The target is AP-1 complex subunit gamma-1 isoform X1 from Zeugodacus cucurbitae, possibly a single domain of it.

Target sequence: MDRNPQGPILTVLNKNDLLVQLVPVRRNDHLQIFMTTTNNSPTTLEEYICQAAVPRAFSLQMLSPSAMVLPPGGVITQELRVVSTSNAILRMRLRILYTVDGQLVVEQTEVTGFPDAALE

Starting nanobody, numbered sequentially along the chain: QVQLVESGGGLVQPGGSLRLSCAASGSSSNVVSRGWYRQAPGKQRELVAHIFRSGSTSYADSVKGRFTISRDNAKNTVYLQMNSLKPEDTAVYYCNEITSNYGSTSIWDLDAFESWGQGTQVTVSS

Computed backbone of the complex, before any changes:
Amino acid sequence: MDRNPQGPILTVLNKNDLLVQLVPVRRNDHLQIFMTTTNNSPTTLEEYICQAAVPRAFSLQMLSPSAMVLPPGGVITQELRVVSTSNAILRMRLRILYTVDGQLVVEQTEVTGFPDAALE
Amino acid sequence: QVQLVESGGGLVQPGGSLRLSCAASGSSSNVVSRGWYRQAPGKQRELVAHIFRSGSTSYADSVKGRFTISRDNAKNTVYLQMNSLKPEDTAVYYCNEITSNYGSTSIWDLDAFESWGQGTQVTVSS
């Protein structure tokens, strides 16, 4: 009856004192993903955005982040929801953009290891 | 879908100035920024400047103090004022728009969240 609601914490980016993590939680009809972005640097990050893409076998809903400014020690939270139309293995491409002292930083990565991505 | 059309390129002597324009037509939602990239022969496309929805701006180090990005929301147009031009600024300049994907998407390619103009040539030569 009960599902295993939480998968492992996935570290998406750990660079320039910026830590981005995903915590997937299985629900009855979707995978709920809690993303946290933690600024461990001494500088404020601004104009924060995360773009995400999933294979065509999946549908992604990405909600707005809790903030777009990330002071030192701050955390931005953001929720994603993924619905599968097949038994394909979930993988996700992320692009993270922000500014530091007026300079744009762009980081791109691919994430694998989602729990239950192959079930059903 | 947005369409981006650049204008204002041309030939100019070192130390000269040019103003590029990028007019956007069609509709976009969830716009994050509009900006300029450039590509010199044999080089990769590189960031020049962005203006964000908030009005904040960002510049590549190589153009800071010489280039200014601005916008006219009524005309849906973004400008790049280029002063103190150098031969190293010679490139095709591309207008760009970056969007967020807040909402639903079934897109594998992150480049789908960017729209690009056709480019305008800037040549700095004596």

The structures here are models, and every verdict on binding is a prediction drawn from them, with nothing measured.

Round 1 makes S58H in CDR2 and F113S in CDR3, for a large predicted loss. Binder S58 hydrogen-bonds to the backbone of target G102 and L104, whereas histidine keeps only the G102 bond and leans on target Q103. At binder position 113, serine gives up nearly all of the ring's packing on target Q51. Either change could be responsible, and the starting design remains the running best.

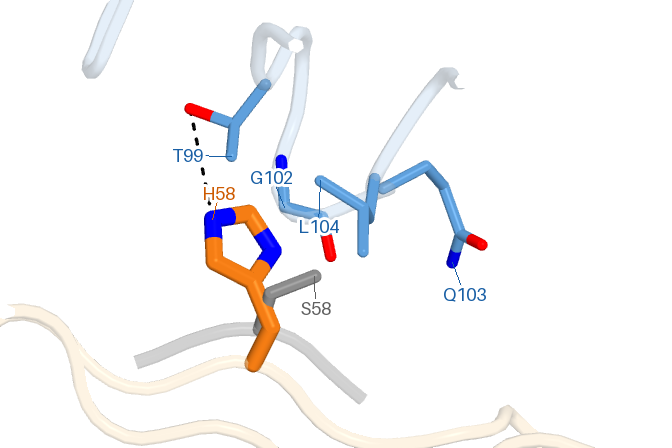
S58H near target T99, G102, Q103 and L104, with the old side chain gray, the new one orange and the target blue. Each close-up shows one of several predicted models, with close polar atoms joined by dashes; only those that persist from model to model count as bonds in the text.

Round 2 tries N101Y and L110Q, both in CDR3, which are predicted to impair binding greatly. Binder L110 nestles among target Q51 to A53, R93 to R95 and Q108, and its backbone bonds to R95. Glutamine holds none of these contacts, plausibly because a polar amide suits the site less than a greasy side chain. Tyrosine at binder 101 also forfeits a bond to the backbone of target A52. Both edits are dropped.

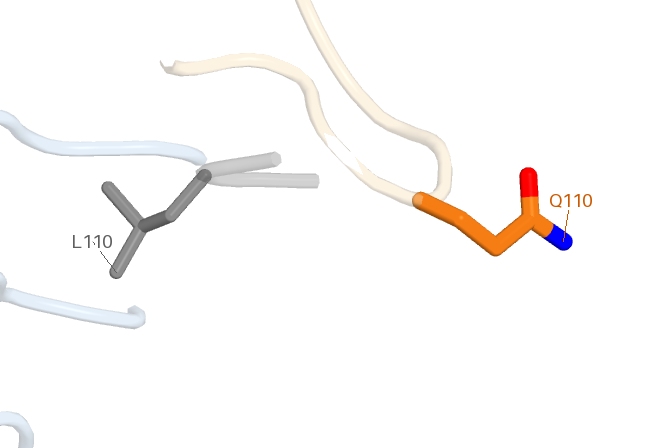
L110Q, with the old binder overlaid on the new pose and no target residue near enough to draw.

In round 3, the CDR3 edits T105M and D111R leave predicted binding about level. Methionine preserves the binder's backbone bond with target L60, though not threonine's packing there. Arginine removes the salt bridge from binder D111 to target R95, which suggests that this charge pair is dispensable. The running best stands.

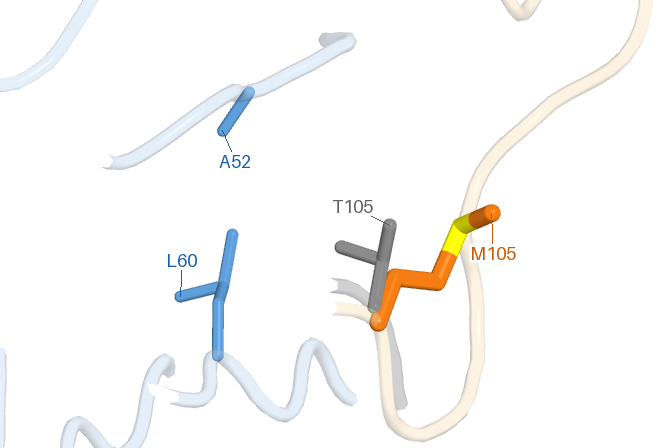
T105M beside target A52 and L60.

Round 4 brings T99Y and E114Q to CDR3, and the result is a predicted gain. The binder's backbone at 99 bonds to target Q51 with either side chain. Glutamine at 114 gives up a salt bridge to target R95, while binder F113 gains a backbone bond to Q51. These contacts do not clearly explain the improvement. The pair is carried forward in a new running best.

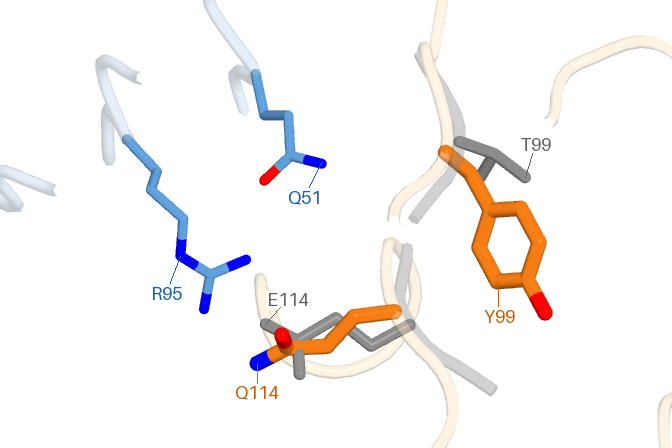
T99Y and E114Q with target Q51 and R95.

Round 5 pairs G103P with F113I and gives a predicted loss. Binder G103 makes a backbone-to-backbone bond with target M62. Proline, which has no amide hydrogen and restricts the chain, loses it, and nearby bonds to target L60 and F58 go too. Isoleucine retains both of phenylalanine's contacts with target Q51, so proline is the likelier culprit. Neither is kept.

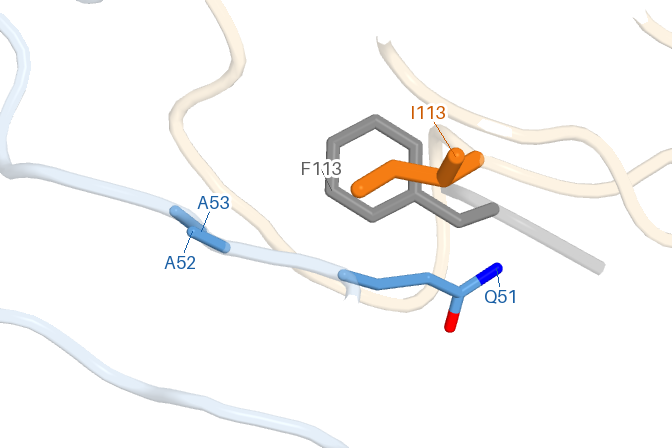
F113I beside target Q51, A52 and A53.

In round 6, W108Q and L110Y are predicted to impair binding. Binder W108 spreads across target A53 to P55, R91 to R93 and E110, while the smaller glutamine reaches only P55 and R56. Tyrosine at binder 110 hydrogen-bonds to target Q108, but abandons leucine's packing on Q51 to A53 and the backbone bond to R95. The new polar contacts apparently cannot repay the lost coverage, and the pair is discarded.

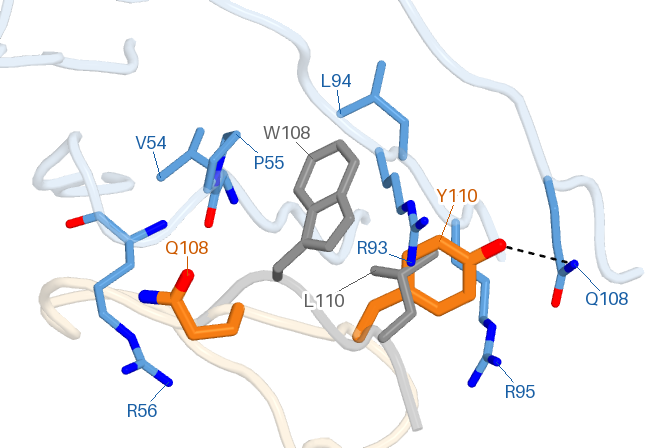
L110Y and W108Q among target V54 to R56, R93 to R95 and Q108.

Round 7 combines N101L with L110Y, and a predicted loss follows. Leucine at binder 101 cannot replace asparagine's side-chain bond to the backbone of target A52. Tyrosine now bonds to the backbone of target L94, but again misses Q51 to A53 and the R95 bond. The repetition suggests a poor fit for tyrosine here. The running best is unchanged.

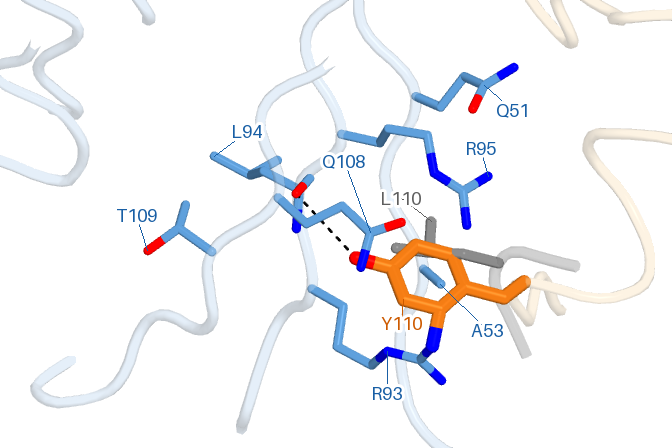
L110Y near target Q51, A53, R93 to R95, Q108 and T109.

Round 8 introduces S104R and F113Y, which are predicted to improve binding. Binder position 104 only grazes target L60 and Q61, before and after. Tyrosine at 113 extends the ring's packing from target Q51 to A52, and trades a backbone bond to Q51 for a bond to the A52 backbone, plausibly through its hydroxyl. Binder Y102 also gains contacts with target C50 and L63. Neither edit is isolated, and both join the running best.

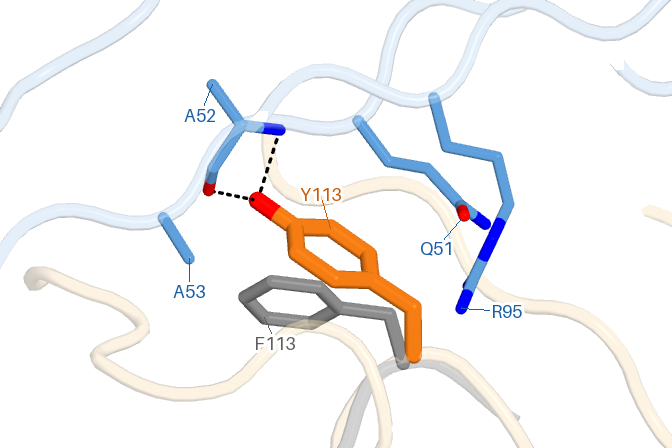
F113Y with target Q51 to A53 and R95.

Round 9 makes the reversions Y99T and Y113F, at a predicted loss. Phenylalanine still packs on target Q51 but lets go of A52, while threonine keeps the binder's backbone bond to Q51. A salt bridge from binder D111 to target R95 appears without rescuing the design. At least one of the tyrosines seems useful, and both stay.

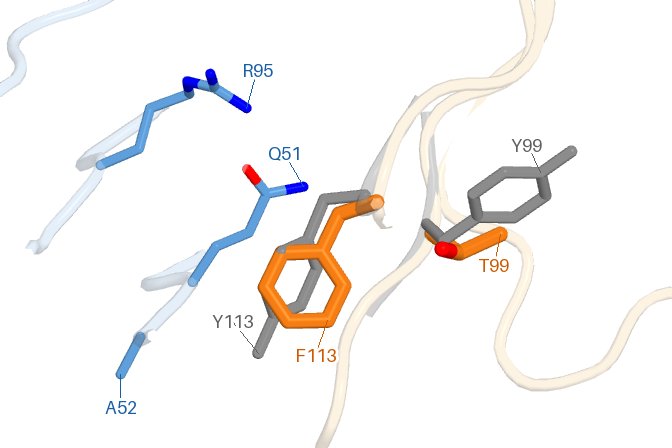
Y113F and Y99T near target Q51, A52 and R95.

Round 10 tests Y102R and G103S, and they are predicted to impair binding. Binder Y102 lies against target M62 to P65 and bonds to the backbone of C50, whereas arginine finds no stable contact. Serine at binder 103 loses the backbone bond with M62, as proline did, perhaps because the loop needs glycine's freedom to bend. Both are set aside.

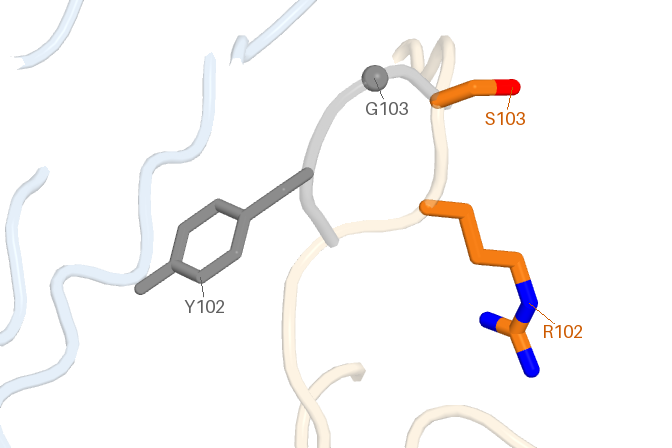
Y102R and G103S, with the old binder superposed on the new pose and no target residue within drawing range.

With Y102S and S106D, round 11 yields a predicted loss. Serine at binder 102 keeps none of the ring's contacts, and neighboring G103 loses its bond with target M62. Aspartate at binder 106 gives up serine's bonds to target S59 and the L60 backbone. Two adjacent attachments of CDR3 thus weaken together, and the running best holds.

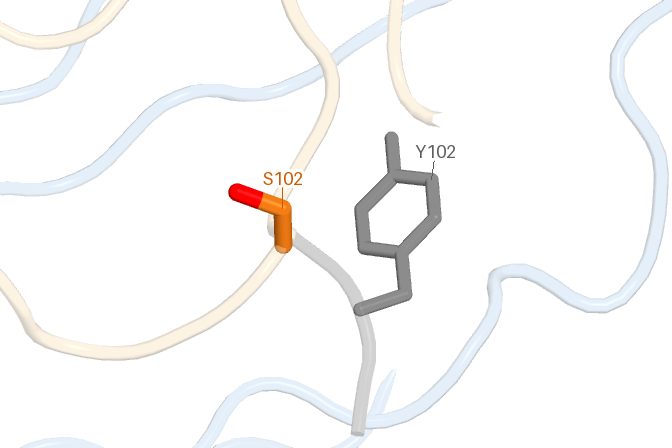
Y102S, with the old binder laid over the new pose and no target residue close enough to show.

Round 12 makes S28N in CDR1 and S58V in CDR2, for a predicted gain. Binder position 28 has no lasting target contact in either form. Valine replaces serine's bonds to the backbone of target G102 and L104 with packing on target T99, G102 and Q103. A compact nonpolar group probably suits this spot, though the edit is not tested alone. Binder Y59 loses its bond with G102, as in round 1, so that bond seems inessential. This design becomes the running best.

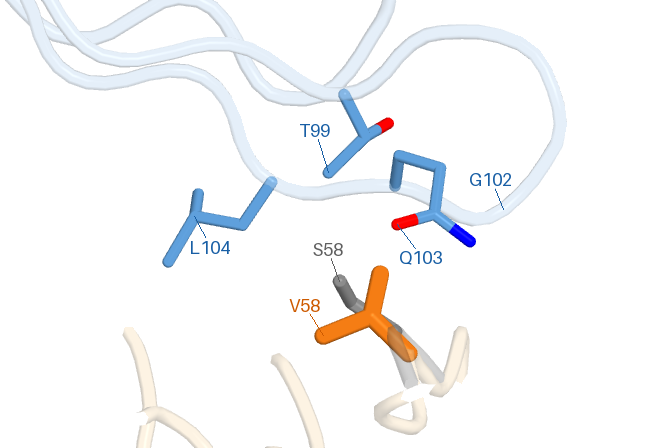
S58V against target T99, G102, Q103 and L104.

In round 13, Y99D and Y102S are predicted to impair binding. Aspartate maintains the binder's backbone bond to target Q51. Serine at 102 again loses target C50 and M62 to P65, presumably being too short to span the patch that tyrosine covers. Neither edit is carried forward.

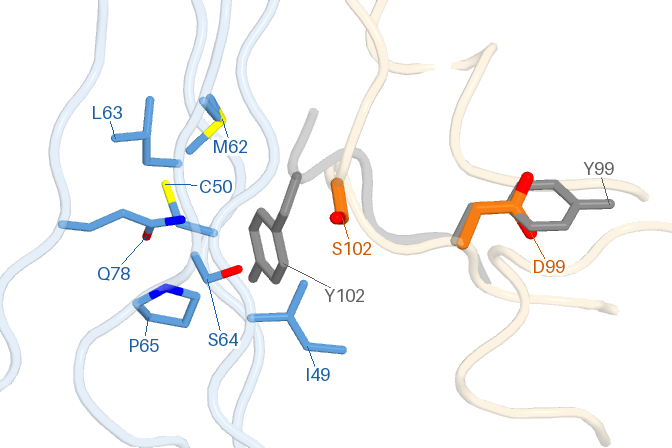
Y102S and Y99D with target I49, C50, M62 to P65 and Q78.

Round 14 tries I107Y and D109L in CDR3, with no appreciable change in predicted binding. Tyrosine loses the binder's backbone bond with target V54, and binder position 109 merely brushes target A53 either way. Added hydrophobic surface seems to earn little where it finds nothing to pack against. The running best is retained.

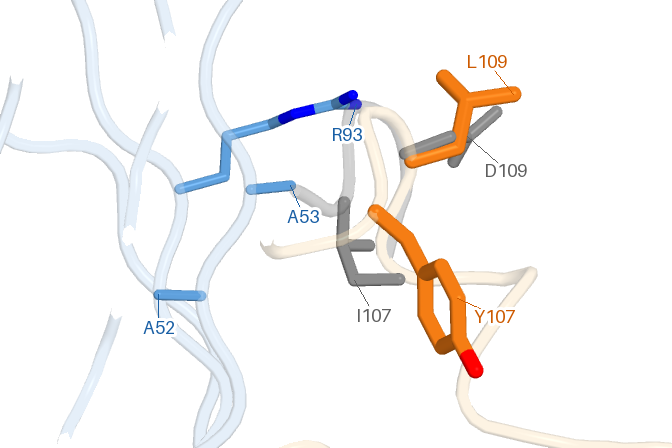
I107Y and D109L near target A52, A53 and R93.

Round 15 makes F52P in CDR2 and Y102E in CDR3, and the predicted loss is large. Binder F52 packs on target E47 and T99. Proline reaches only E47, and binder S56 loses its bond to that glutamate. At binder 102, glutamate touches only target S64. Removing a ring from each loop probably loosens both, and the edits are dropped.

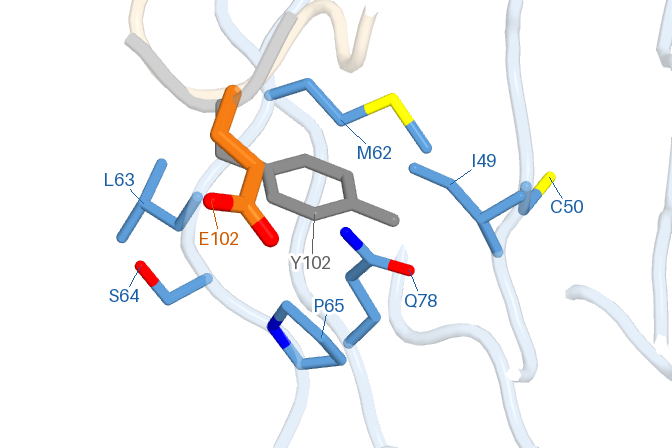
Y102E near target I49, C50, M62 to P65 and Q78.

In round 16, V58F and L110W are predicted to impair binding severely. Phenylalanine shifts the binder's packing from target T99 and G102 toward L104, keeping Q103. Tryptophan touches everything leucine did, yet loses the backbone bond to target R95, and binder bonds to target E47, L60 and V54 vanish too. The larger rings may push the loops out of position, so touching the same residues need not mean fitting as well. Neither is adopted.

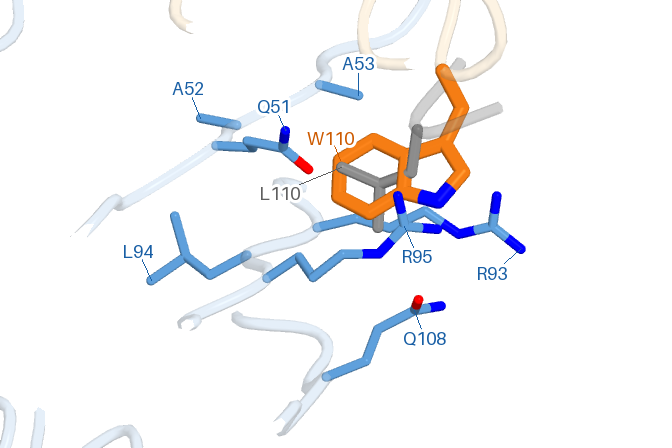
L110W among target Q51 to A53, R93 to R95 and Q108.

Round 17 combines S106R with Y113F, and predicted binding is essentially unchanged. Arginine exchanges serine's bond to the backbone of target L60 for one to R56, and packs on target S59. Phenylalanine loses target A52 but gains a backbone bond to Q51, while binder N101 bonds to A52 instead. These exchanges may offset one another, and the running best stays.

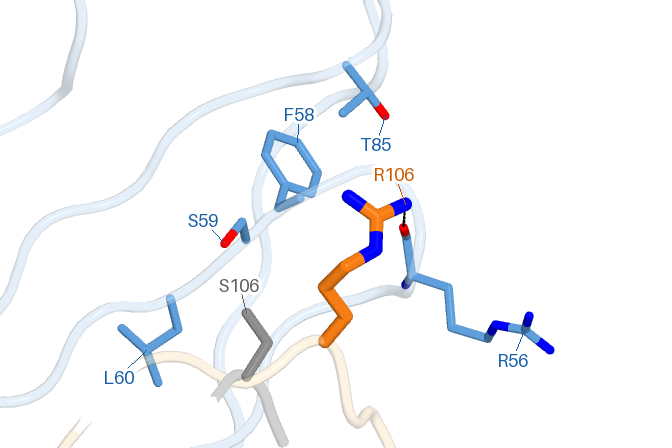
S106R with target R56, F58 to L60 and T85.

Round 18 pairs I107T with Y113F, for neither a predicted gain nor a loss. Threonine preserves the binder's backbone bond with target V54, and phenylalanine behaves as in round 17. Y113F has now appeared in two neutral pairs, which hints that the loss in round 9 owes more to Y99T. The edits are not kept.

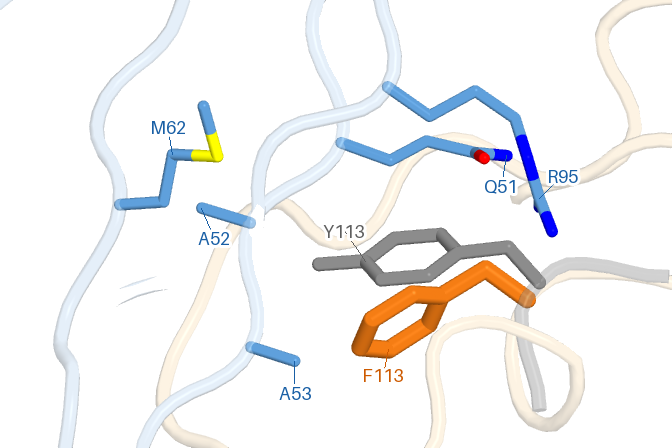
Y113F near target Q51 to A53, M62 and R95.

The overall best is the design from round 12, carrying S28N, S58V, T99Y, S104R, F113Y and E114Q. It shows a large predicted gain over the start, and its interface is modeled with confidence.

Final sequence: QVQLVESGGGLVQPGGSLRLSCAASGSNSNVVSRGWYRQAPGKQRELVAHIFRSGSTVYADSVKGRFTISRDNAKNTVYLQMNSLKPEDTAVYYCNEIYSNYGRTSIWDLDAYQSWGQGTQVTVSS

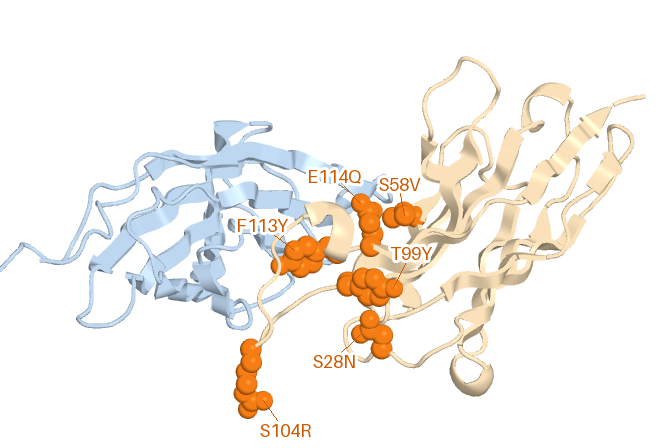
The final complex, with the target pale blue, the binder pale orange and side chains that differ from the start as orange spheres.

Against this target, the predictions favor a CDR3 held by nonpolar packing and backbone hydrogen bonds. The clearest preferences are for binder Y102, on target C50 and M62 to P65, and binder L110, between the target stretches Q51 to A53 and R93 to R95. Every design replacing either is predicted to bind worse, though always with a second edit present. The same holds for binder G103, which pairs with target M62. The models also favor a broad tryptophan at binder 108, an aromatic ring at 113 against target Q51, and tyrosine at 99 for reasons the contacts leave unclear.

In CDR2, the favored arrangement has binder F52 on target E47 and T99, binder S54 and S56 bonding to E47, and a compact valine at 58 against the target's turn at G102. Binder positions 105, 107 and 109 appear tolerant, and salt bridges to target R95 look optional. The changes to avoid, by these predictions, are small or charged residues at binder 102, polar or bulky ones at 110, rings at 58, and proline at 52 or 103.